The target is the gamma-butyrobetaine hydroxylase-like N-terminal domain-containing protein from Burkholderiales.

Target sequence: MNGLPEAVEVARGALRLRWEDQSTTEWPATRLRAECRCGDCRSLRLAGRAPTGDGAELTGAEPVGRYALQLLFRDGHDRGIYPWDWLRNG

Starting binder sequence: DEDEEEFRRFLRKIARDAGLLLFSFERDDGGMAFRLFPLRPDFDRERFLRRFREFVEESKEKHRRMLRNFAKGVVEDEELRRRALEILQ

Structure prediction before any mutation:
């Protein structure tokens, strides 16, 4: 097993994943946006201006290779890459 | 709905068996769209469609509506969408 989920549900307000052991995880879109680790968001955090995630909604998701998921938000932010391990355990 | 959950469980399984990851997307109107992403270069769309056909042939009339809604909701893979709808004709 390479850490991939069995299913991904992208709702406007949340990302939901089902794993091979039938466990599930759910991530509010606001939390995903606030915890984005892209270069721009990392720079904002270092400057003390971390994104709040308030009002964030998901508009899409795309796998990145076999290791991560790119999430797209209604505000146009699309640079966030979320490893499957992080989505499962984080 | 227990029938809907069982249906989704089945779709996830046949997708995974074929090397595909099932994504479900909530539309603005409350409906659902679906994408089947290749997990590896050797994914097998034909295996998915064979298992889908077998399920359709065993389905009762009430479940065929869920199957049609799934097939109509497949996006970004027009070949798979067309062939799934063809199976349901």
């Amino acid at each position: 097993m390479n850490g991939l989920p069995e299913a991904v549900e992208v709702a406007r307000g949340a990302l939901r994943l089902r794993w091979e052991d039938q466990s599930t995880t759910e991530w509010p879109a606001t939390r995903l946006r606030a915890e984005c680790r892209c270069g721009d968001c990392r720079s904002l955090r270092l400057a003390g201006r971390a994104p709040t995630g308030d009002g964030a909604e998901l508009t899409g998701a795309e796998p990145v290779g076999r290791y991560a998921l790119q999430l797209l938000f209604r505000d146009g932010h699309d640079r966030g890459i979320y490893p499957w391990d992080w989505l499962r355990n984080g | 709905d227990e029938d809907e959950e069982e249906f989704r469980r089945f779709l996830r399984k046949i997708a995974r068996d074929a090397g595909l990851l099932l994504f479900s997307f909530e539309r603005d109107d409350g409906g659902m769209a679906f994408r089947l992403f290749p997990l590896r270069p050797d994914f097998d769309r034909e295996r998915f469609l064979r298992r889908f056909r077998e399920f359709v042939e065993e389905s009762k009339e009430k479940h065929r509506r869920m199957l049609r809604n799934f097939a109509k909701g497949v996006v970004e893979d027009e070949e798979l969408r067309r062939r799934a709808l063809e199976i349901l004709q």

All structures and binding effects described here are computed, and none has been measured.

## Mutant 1: E5L

For this binder, E5L is predicted to hinder binding. Glu5, in the binder's first helix, forms a salt bridge with target Arg18, whereas leucine finds no lasting partner. Binder Arg16 gains a salt bridge to target Glu6 and binder Leu21 reaches target Val8, but these evidently do not compensate. A greasy side chain may be a poor fit near the charged Arg18.

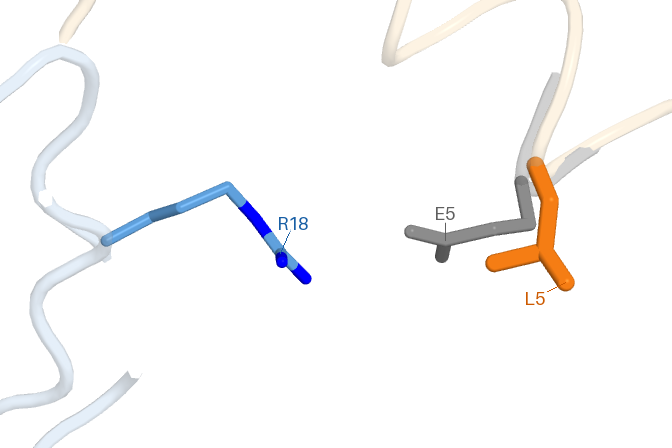
E5L beside target Arg18, with the old side chain in gray, the new one in orange and target residues in blue. Each close-up shows one of several predicted models, with close polar atoms joined by dashes; the text counts only contacts that most of the models share.

## Mutant 2: L21F

Here we look at L21F, which diminishes predicted binding. Leu21, on the binder's first strand, rests against target Pro5. Phenylalanine touches both Pro5 and Leu4, while binder Leu39 trades target Leu4 for Pro63. The ring may be too bulky for this spot, despite its wider reach.

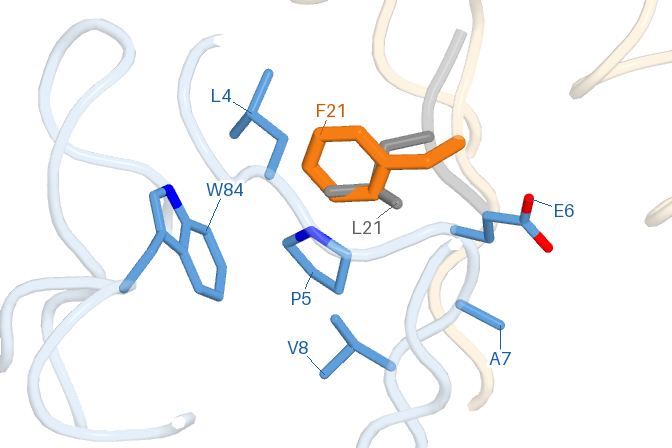
L21F with target Leu4 through Val8 and Trp84.

## Mutant 3: E5D

The E5D mutant is expected to bind about as strongly as the working design, still the starting sequence. Like leucine, aspartate loses the bridge to target Arg18, and binder Arg16 again pairs with target Glu6. That bridge therefore looks dispensable, and keeping position 5 polar or acidic may be what matters.

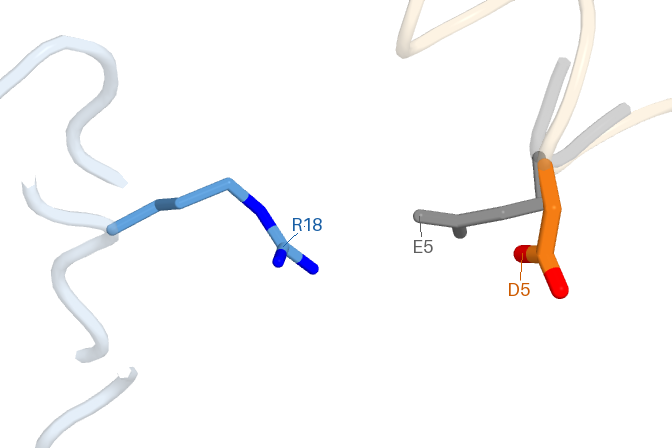
E5D near target Arg18.

## Mutant 4: S24D

S24D likely leaves the binder on par with the working design in the model. Ser24, on the binder's first strand, makes backbone hydrogen bonds with target Val8 and Val10. Aspartate keeps these and also lies against target Glu9, with some reshuffling of contacts elsewhere. Strand pairing uses main-chain atoms, which probably explains the tolerance.

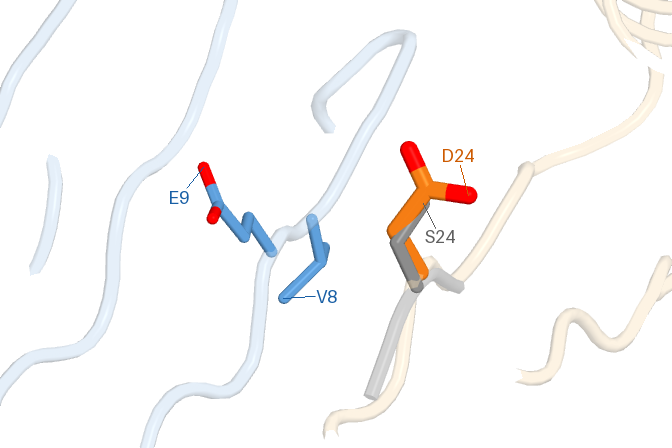
S24D with target Val8 and Glu9.

## Mutant 5: R35D

Predicted affinity for R35D stays about the same. Arg35, on the binder's second strand, forms a salt bridge with target Glu62, and aspartate has no stable contact. Either the bridge is worth little, or gains elsewhere offset it, such as a new backbone hydrogen bond from binder Leu22 to target Glu6.

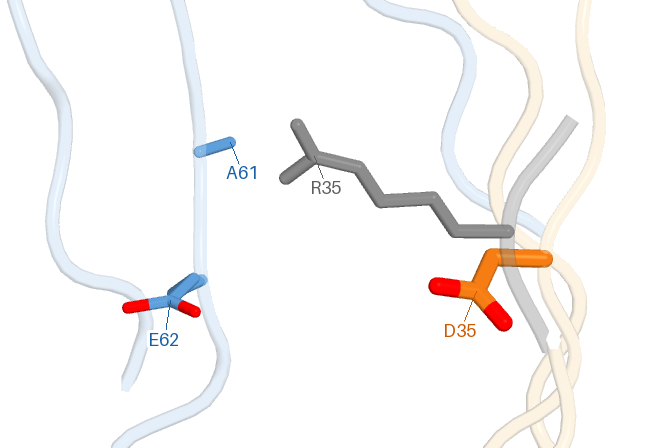
R35D with target Ala61 and Glu62.

## Mutant 6: L39A

With the working design as the baseline, L39A keeps predicted affinity level. Leu39 sits in a binder loop against target Leu4, while alanine only grazes target Leu4, Gly65 and Arg66. Binder Arg40 gains a hydrogen bond to the backbone of target Pro5, and binder Arg12 loses its packing. A large hydrophobic side chain seems optional here.

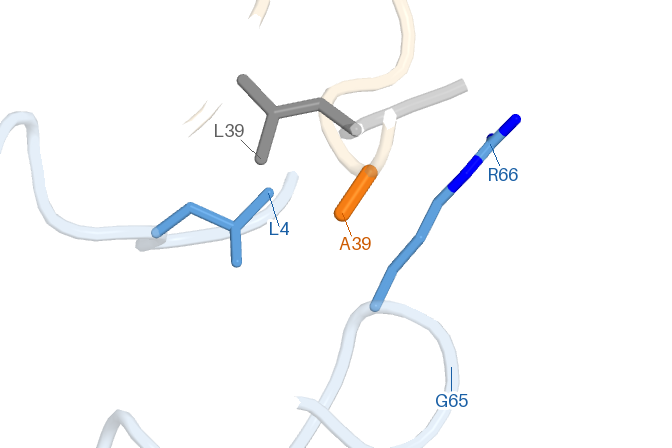
L39A with target Leu4, Gly65 and Arg66.

## Mutant 7: L39D

For this binder, L39D is predicted to be neutral. Packing on target Leu4 gives way to a hydrogen bond from the binder's backbone to target Arg66. Next door, binder Arg40 bonds to the backbone of target Leu4 and Pro5, so the loop may be making up the loss with polar contacts.

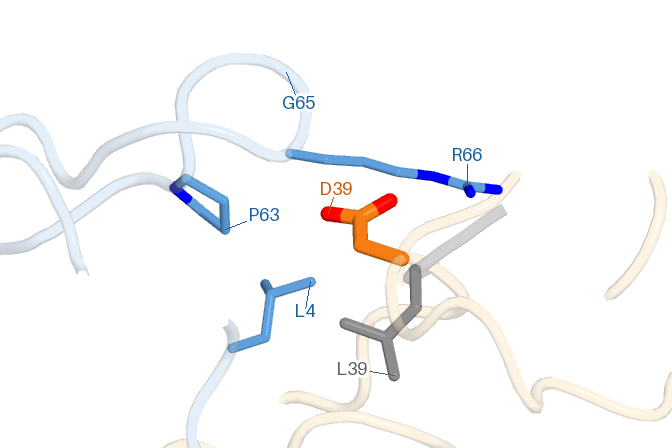
L39D with target Leu4, Pro63, Gly65 and Arg66.

## Mutant 8: R35N

Next is R35N, and computed binding is essentially unaffected by it. Asparagine gives up the salt bridge to target Glu62, while binder Arg16 and Leu22 both engage target Glu6. As with aspartate, a small polar residue appears to be an acceptable substitute for Arg35.

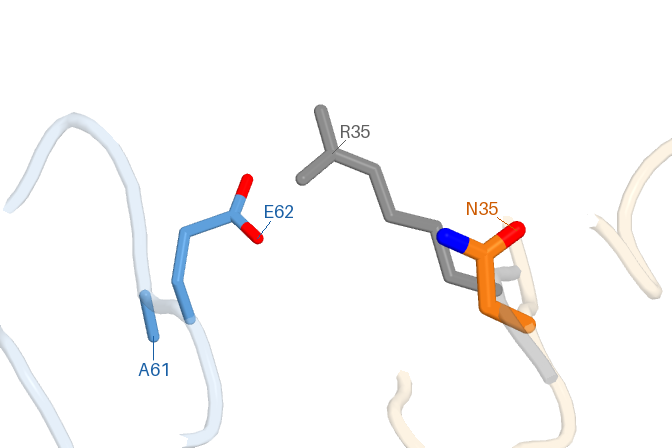
R35N with target Ala61 and Glu62.

## Mutant 9: L39V

The L39V mutant should bind about as well as the working design, according to the prediction. Valine leaves target Leu4 and only brushes target Pro63, Gly65 and Arg66. Binder Arg40 and Pro41 pick up contacts, while binder Arg12 and Arg35 lose some. The loop again seems able to adjust to a smaller residue.

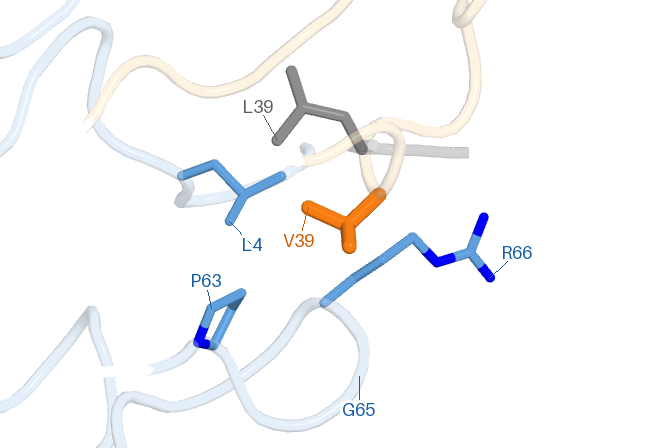
L39V with target Leu4, Pro63, Gly65 and Arg66.

## Mutant 10: K60R

K60R is predicted to make a tighter binder than the working design. Neither lysine nor arginine at this binder loop position has a sustained target contact. Elsewhere, binder Leu22 and Arg40 gain hydrogen bonds to the backbone of target Glu6 and Leu4, respectively. Binder Leu39 moves from target Leu4 to Pro63, and binder Arg12 loses its packing.

The same shifts accompany the neutral S24D, so they do not explain the gain, which may be indirect. K60R is carried forward into the working design.

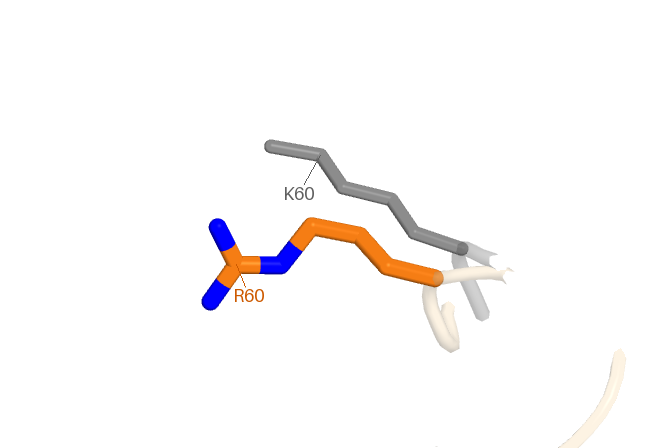
K60R, with the old binder laid onto the new pose and no target residue close enough to draw.

## Mutant 11: F25V

Predicted affinity for F25V holds steady against the new working design. Phe25, on the binder's first strand, covers target Val10, Gly60 and Ala61. Valine keeps only Val10, and binder Glu26 comes away from target Ala11. Valine suits a strand, and hydrophobic contact with Val10 may be enough.

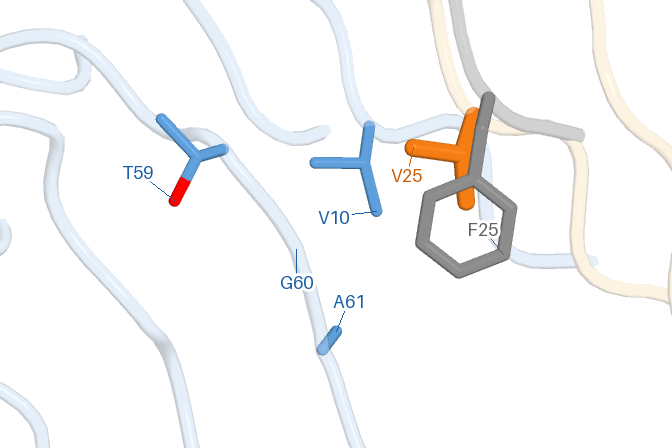
F25V with target Val10, Thr59, Gly60 and Ala61.

## Mutant 12: E26P

Relative to the working design, E26P keeps modelled affinity at baseline. Binder Glu26 hydrogen-bonds to the backbone of target Val10 and Arg12 and touches target Ala11. Proline, which has no backbone NH, loses these bonds but nestles against target Glu9 and Ala11. Near the end of the strand pairing, that may be an even trade.

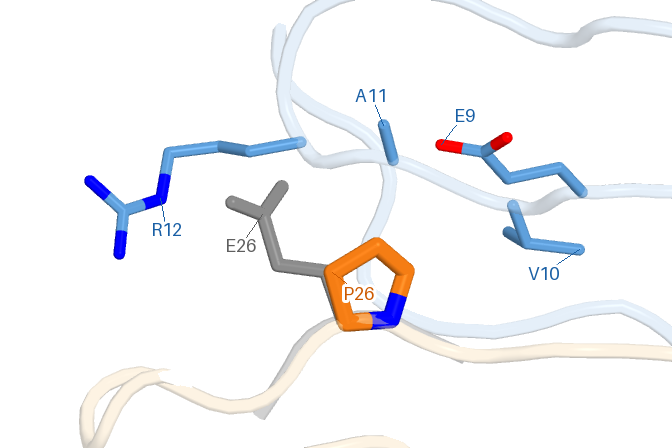
E26P with target Glu9, Val10, Ala11 and Arg12.

## Mutant 13: P38K

For this binder, P38K hinders predicted binding. Pro38, in the loop after the binder's second strand, only skims target Arg66, and lysine holds no contact. Binder Arg40 loses its hydrogen bond to target Leu4, although binder Arg12 and Arg16 gain packing. Proline may help by stiffening the loop, and a positive charge near Arg66 could also be unwelcome.

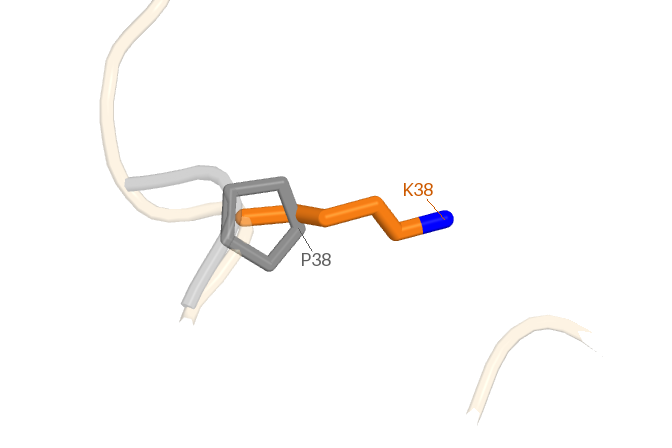
P38K, with no target residue close enough to draw.

## Mutant 14: F10Q

Here the substitution is F10Q, and predicted binding is enhanced by it. Position 10 lies in the binder's first helix, and neither residue has a persistent target contact. Binder Arg16 now packs against target Glu6, while binder Leu22 and Arg40 lose their hydrogen bonds to target Glu6 and Leu4.

The helix may settle differently without the aromatic ring, but the contacts give no clear reason for the gain. The working design now carries K60R/F10Q.

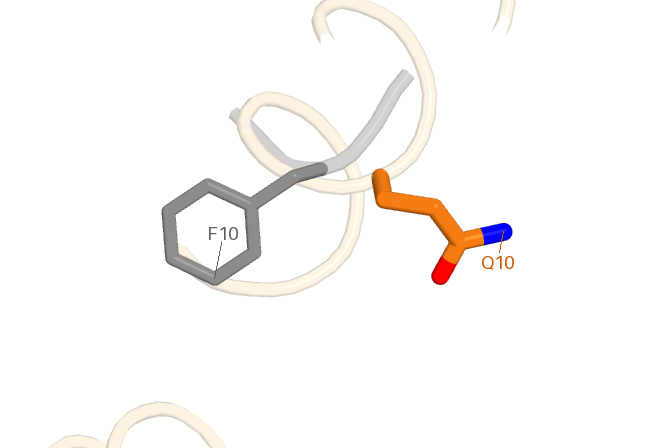
F10Q, with the old binder laid onto the new pose and no target residue near enough to draw.

## Mutant 15: F25Y

The F25Y mutant is computed to bind about as strongly as this working design. Tyrosine stays on target Val10 and exchanges packing on target Gly60 and Ala61 for a hydrogen bond to the Ala61 backbone. Phenylalanine, valine and tyrosine all touch Val10, which suggests that this is the useful contact.

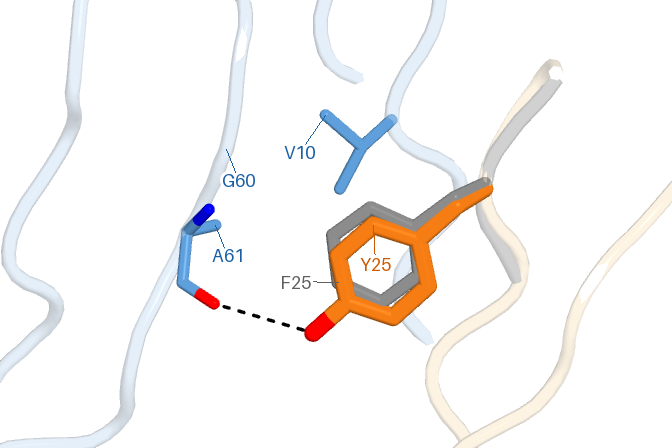
F25Y with target Val10, Gly60 and Ala61.

## Mutant 16: R16L

R16L is predicted to make a far looser binder than the working design. Arg16, in the binder's first helix, both packs against target Glu6 and forms a salt bridge with it. Leucine keeps the packing but cannot pair with the charge. Binder Phe25 also leaves target Ala61, and binder Leu39 leaves target Pro63.

Binder Glu5 regains its bridge to target Arg18, without rescuing the result. The likely lesson is that the acidic Glu6 needs a positive partner in this pose.

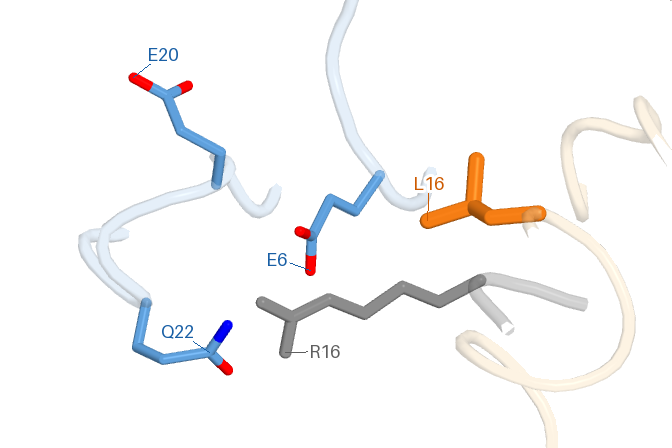
R16L with target Glu6, Glu20 and Gln22.

## Mutant 17: P41S

Predicted affinity for P41S goes down. Pro41, in the same binder loop as Pro38, makes only glancing contact with target Met1, and serine is similarly marginal against target Asn2 and Arg66. Binder Leu22 even regains its backbone bond to target Glu6. The contacts do not account for the drop, but a more flexible loop might.

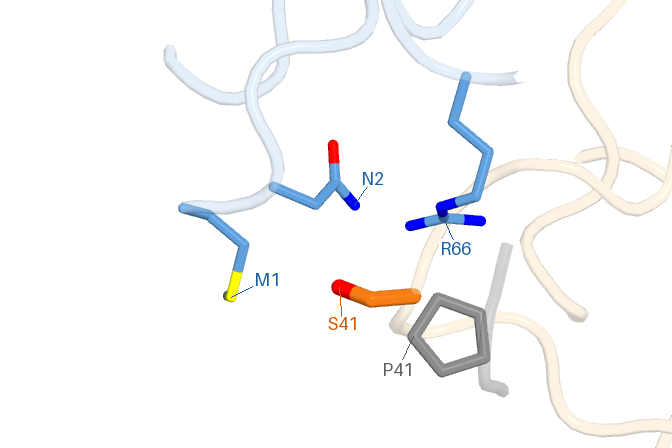
P41S with target Met1, Asn2 and Arg66.

## Mutant 18: L39E

Measured against no experiment but the working design's prediction, L39E lowers affinity. Binder Leu39 by now lies on target Pro63 and bonds through its backbone to target Arg66. Glutamate keeps the hydrogen bond but loses the packing, and binder Leu21 slips off target Glu6.

Aspartate is neutral in the starting sequence, so charge alone is an unlikely explanation. Glutamate's extra length may matter, or the loop may be less forgiving after K60R/F10Q.

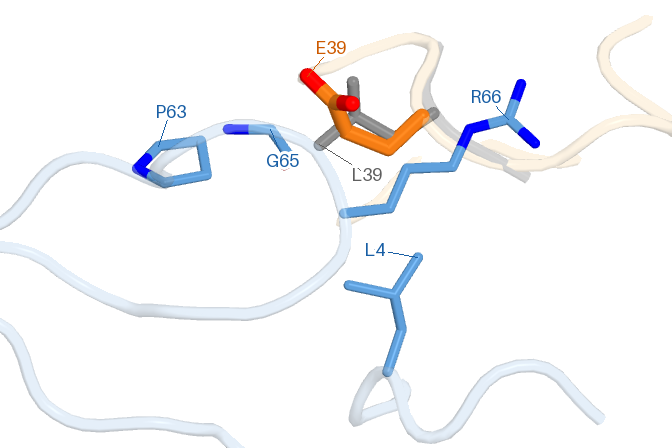
L39E with target Leu4, Pro63, Gly65 and Arg66.

## Mutant 19: R35Y

For this binder, R35Y is expected to hinder binding. Tyrosine loses the salt bridge to target Glu62 and finds nothing in its place. Aspartate and asparagine lose it without penalty in the starting sequence, so the cause may be the bulky ring, or a greater reliance on the bridge after K60R/F10Q.

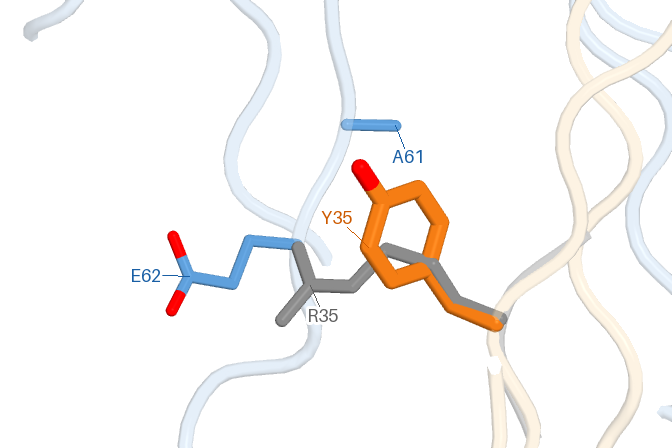
R35Y with target Ala61 and Glu62.

## What the predictions favor

The best design overall is K60R/F10Q, predicted to bind far better than the start through a confidently modelled interface.

Final sequence: DEDEEEFRRQLRKIARDAGLLLFSFERDDGGMAFRLFPLRPDFDRERFLRRFREFVEESREKHRRMLRNFAKGVVEDEELRRRALEILQ

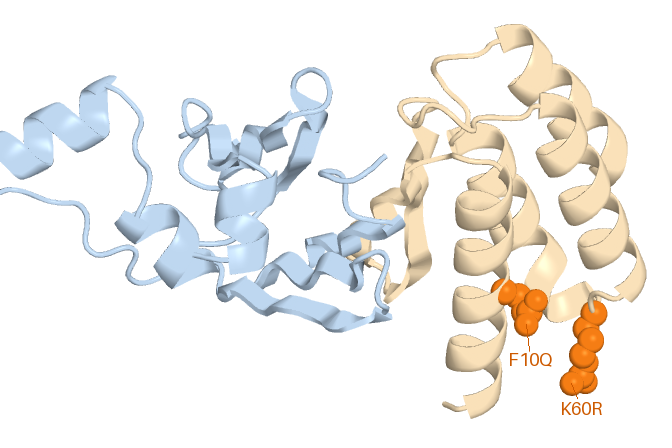
The whole final complex, with the target in pale blue, the binder in pale orange and the side chains that differ from the start as orange spheres.

The predictions favor a binder strand that pairs, through positions 22, 24 and 26, with the backbone of target Val8 and Val10. Hydrophobic side chains flank this pairing. Binder Leu21 lies on target Pro5 and Glu6, and binder Phe23 covers target Val8, Ala61, Pro63 and Leu69, with binder Phe37 and Leu39 also on Pro63. Phe23 and Phe37 are never varied, so their importance is inferred from contacts alone. Position 25 accepts valine or an aromatic ring against target Val10, and positions 24 and 26 show some latitude.

The clearest preference is for arginine at binder position 16, opposite target Glu6. The salt bridges to target Arg18 and Glu62 look more negotiable, provided binder positions 5 and 35 keep a charged or small polar side chain. Prolines at 38 and 41 are worth retaining, and Gln10 and Arg60 improve predicted binding without steady target contacts of their own. The substitutions to avoid are leucine at 16 above all, then leucine at 5, phenylalanine at 21, tyrosine at 35, lysine at 38, glutamate at 39 and serine at 41.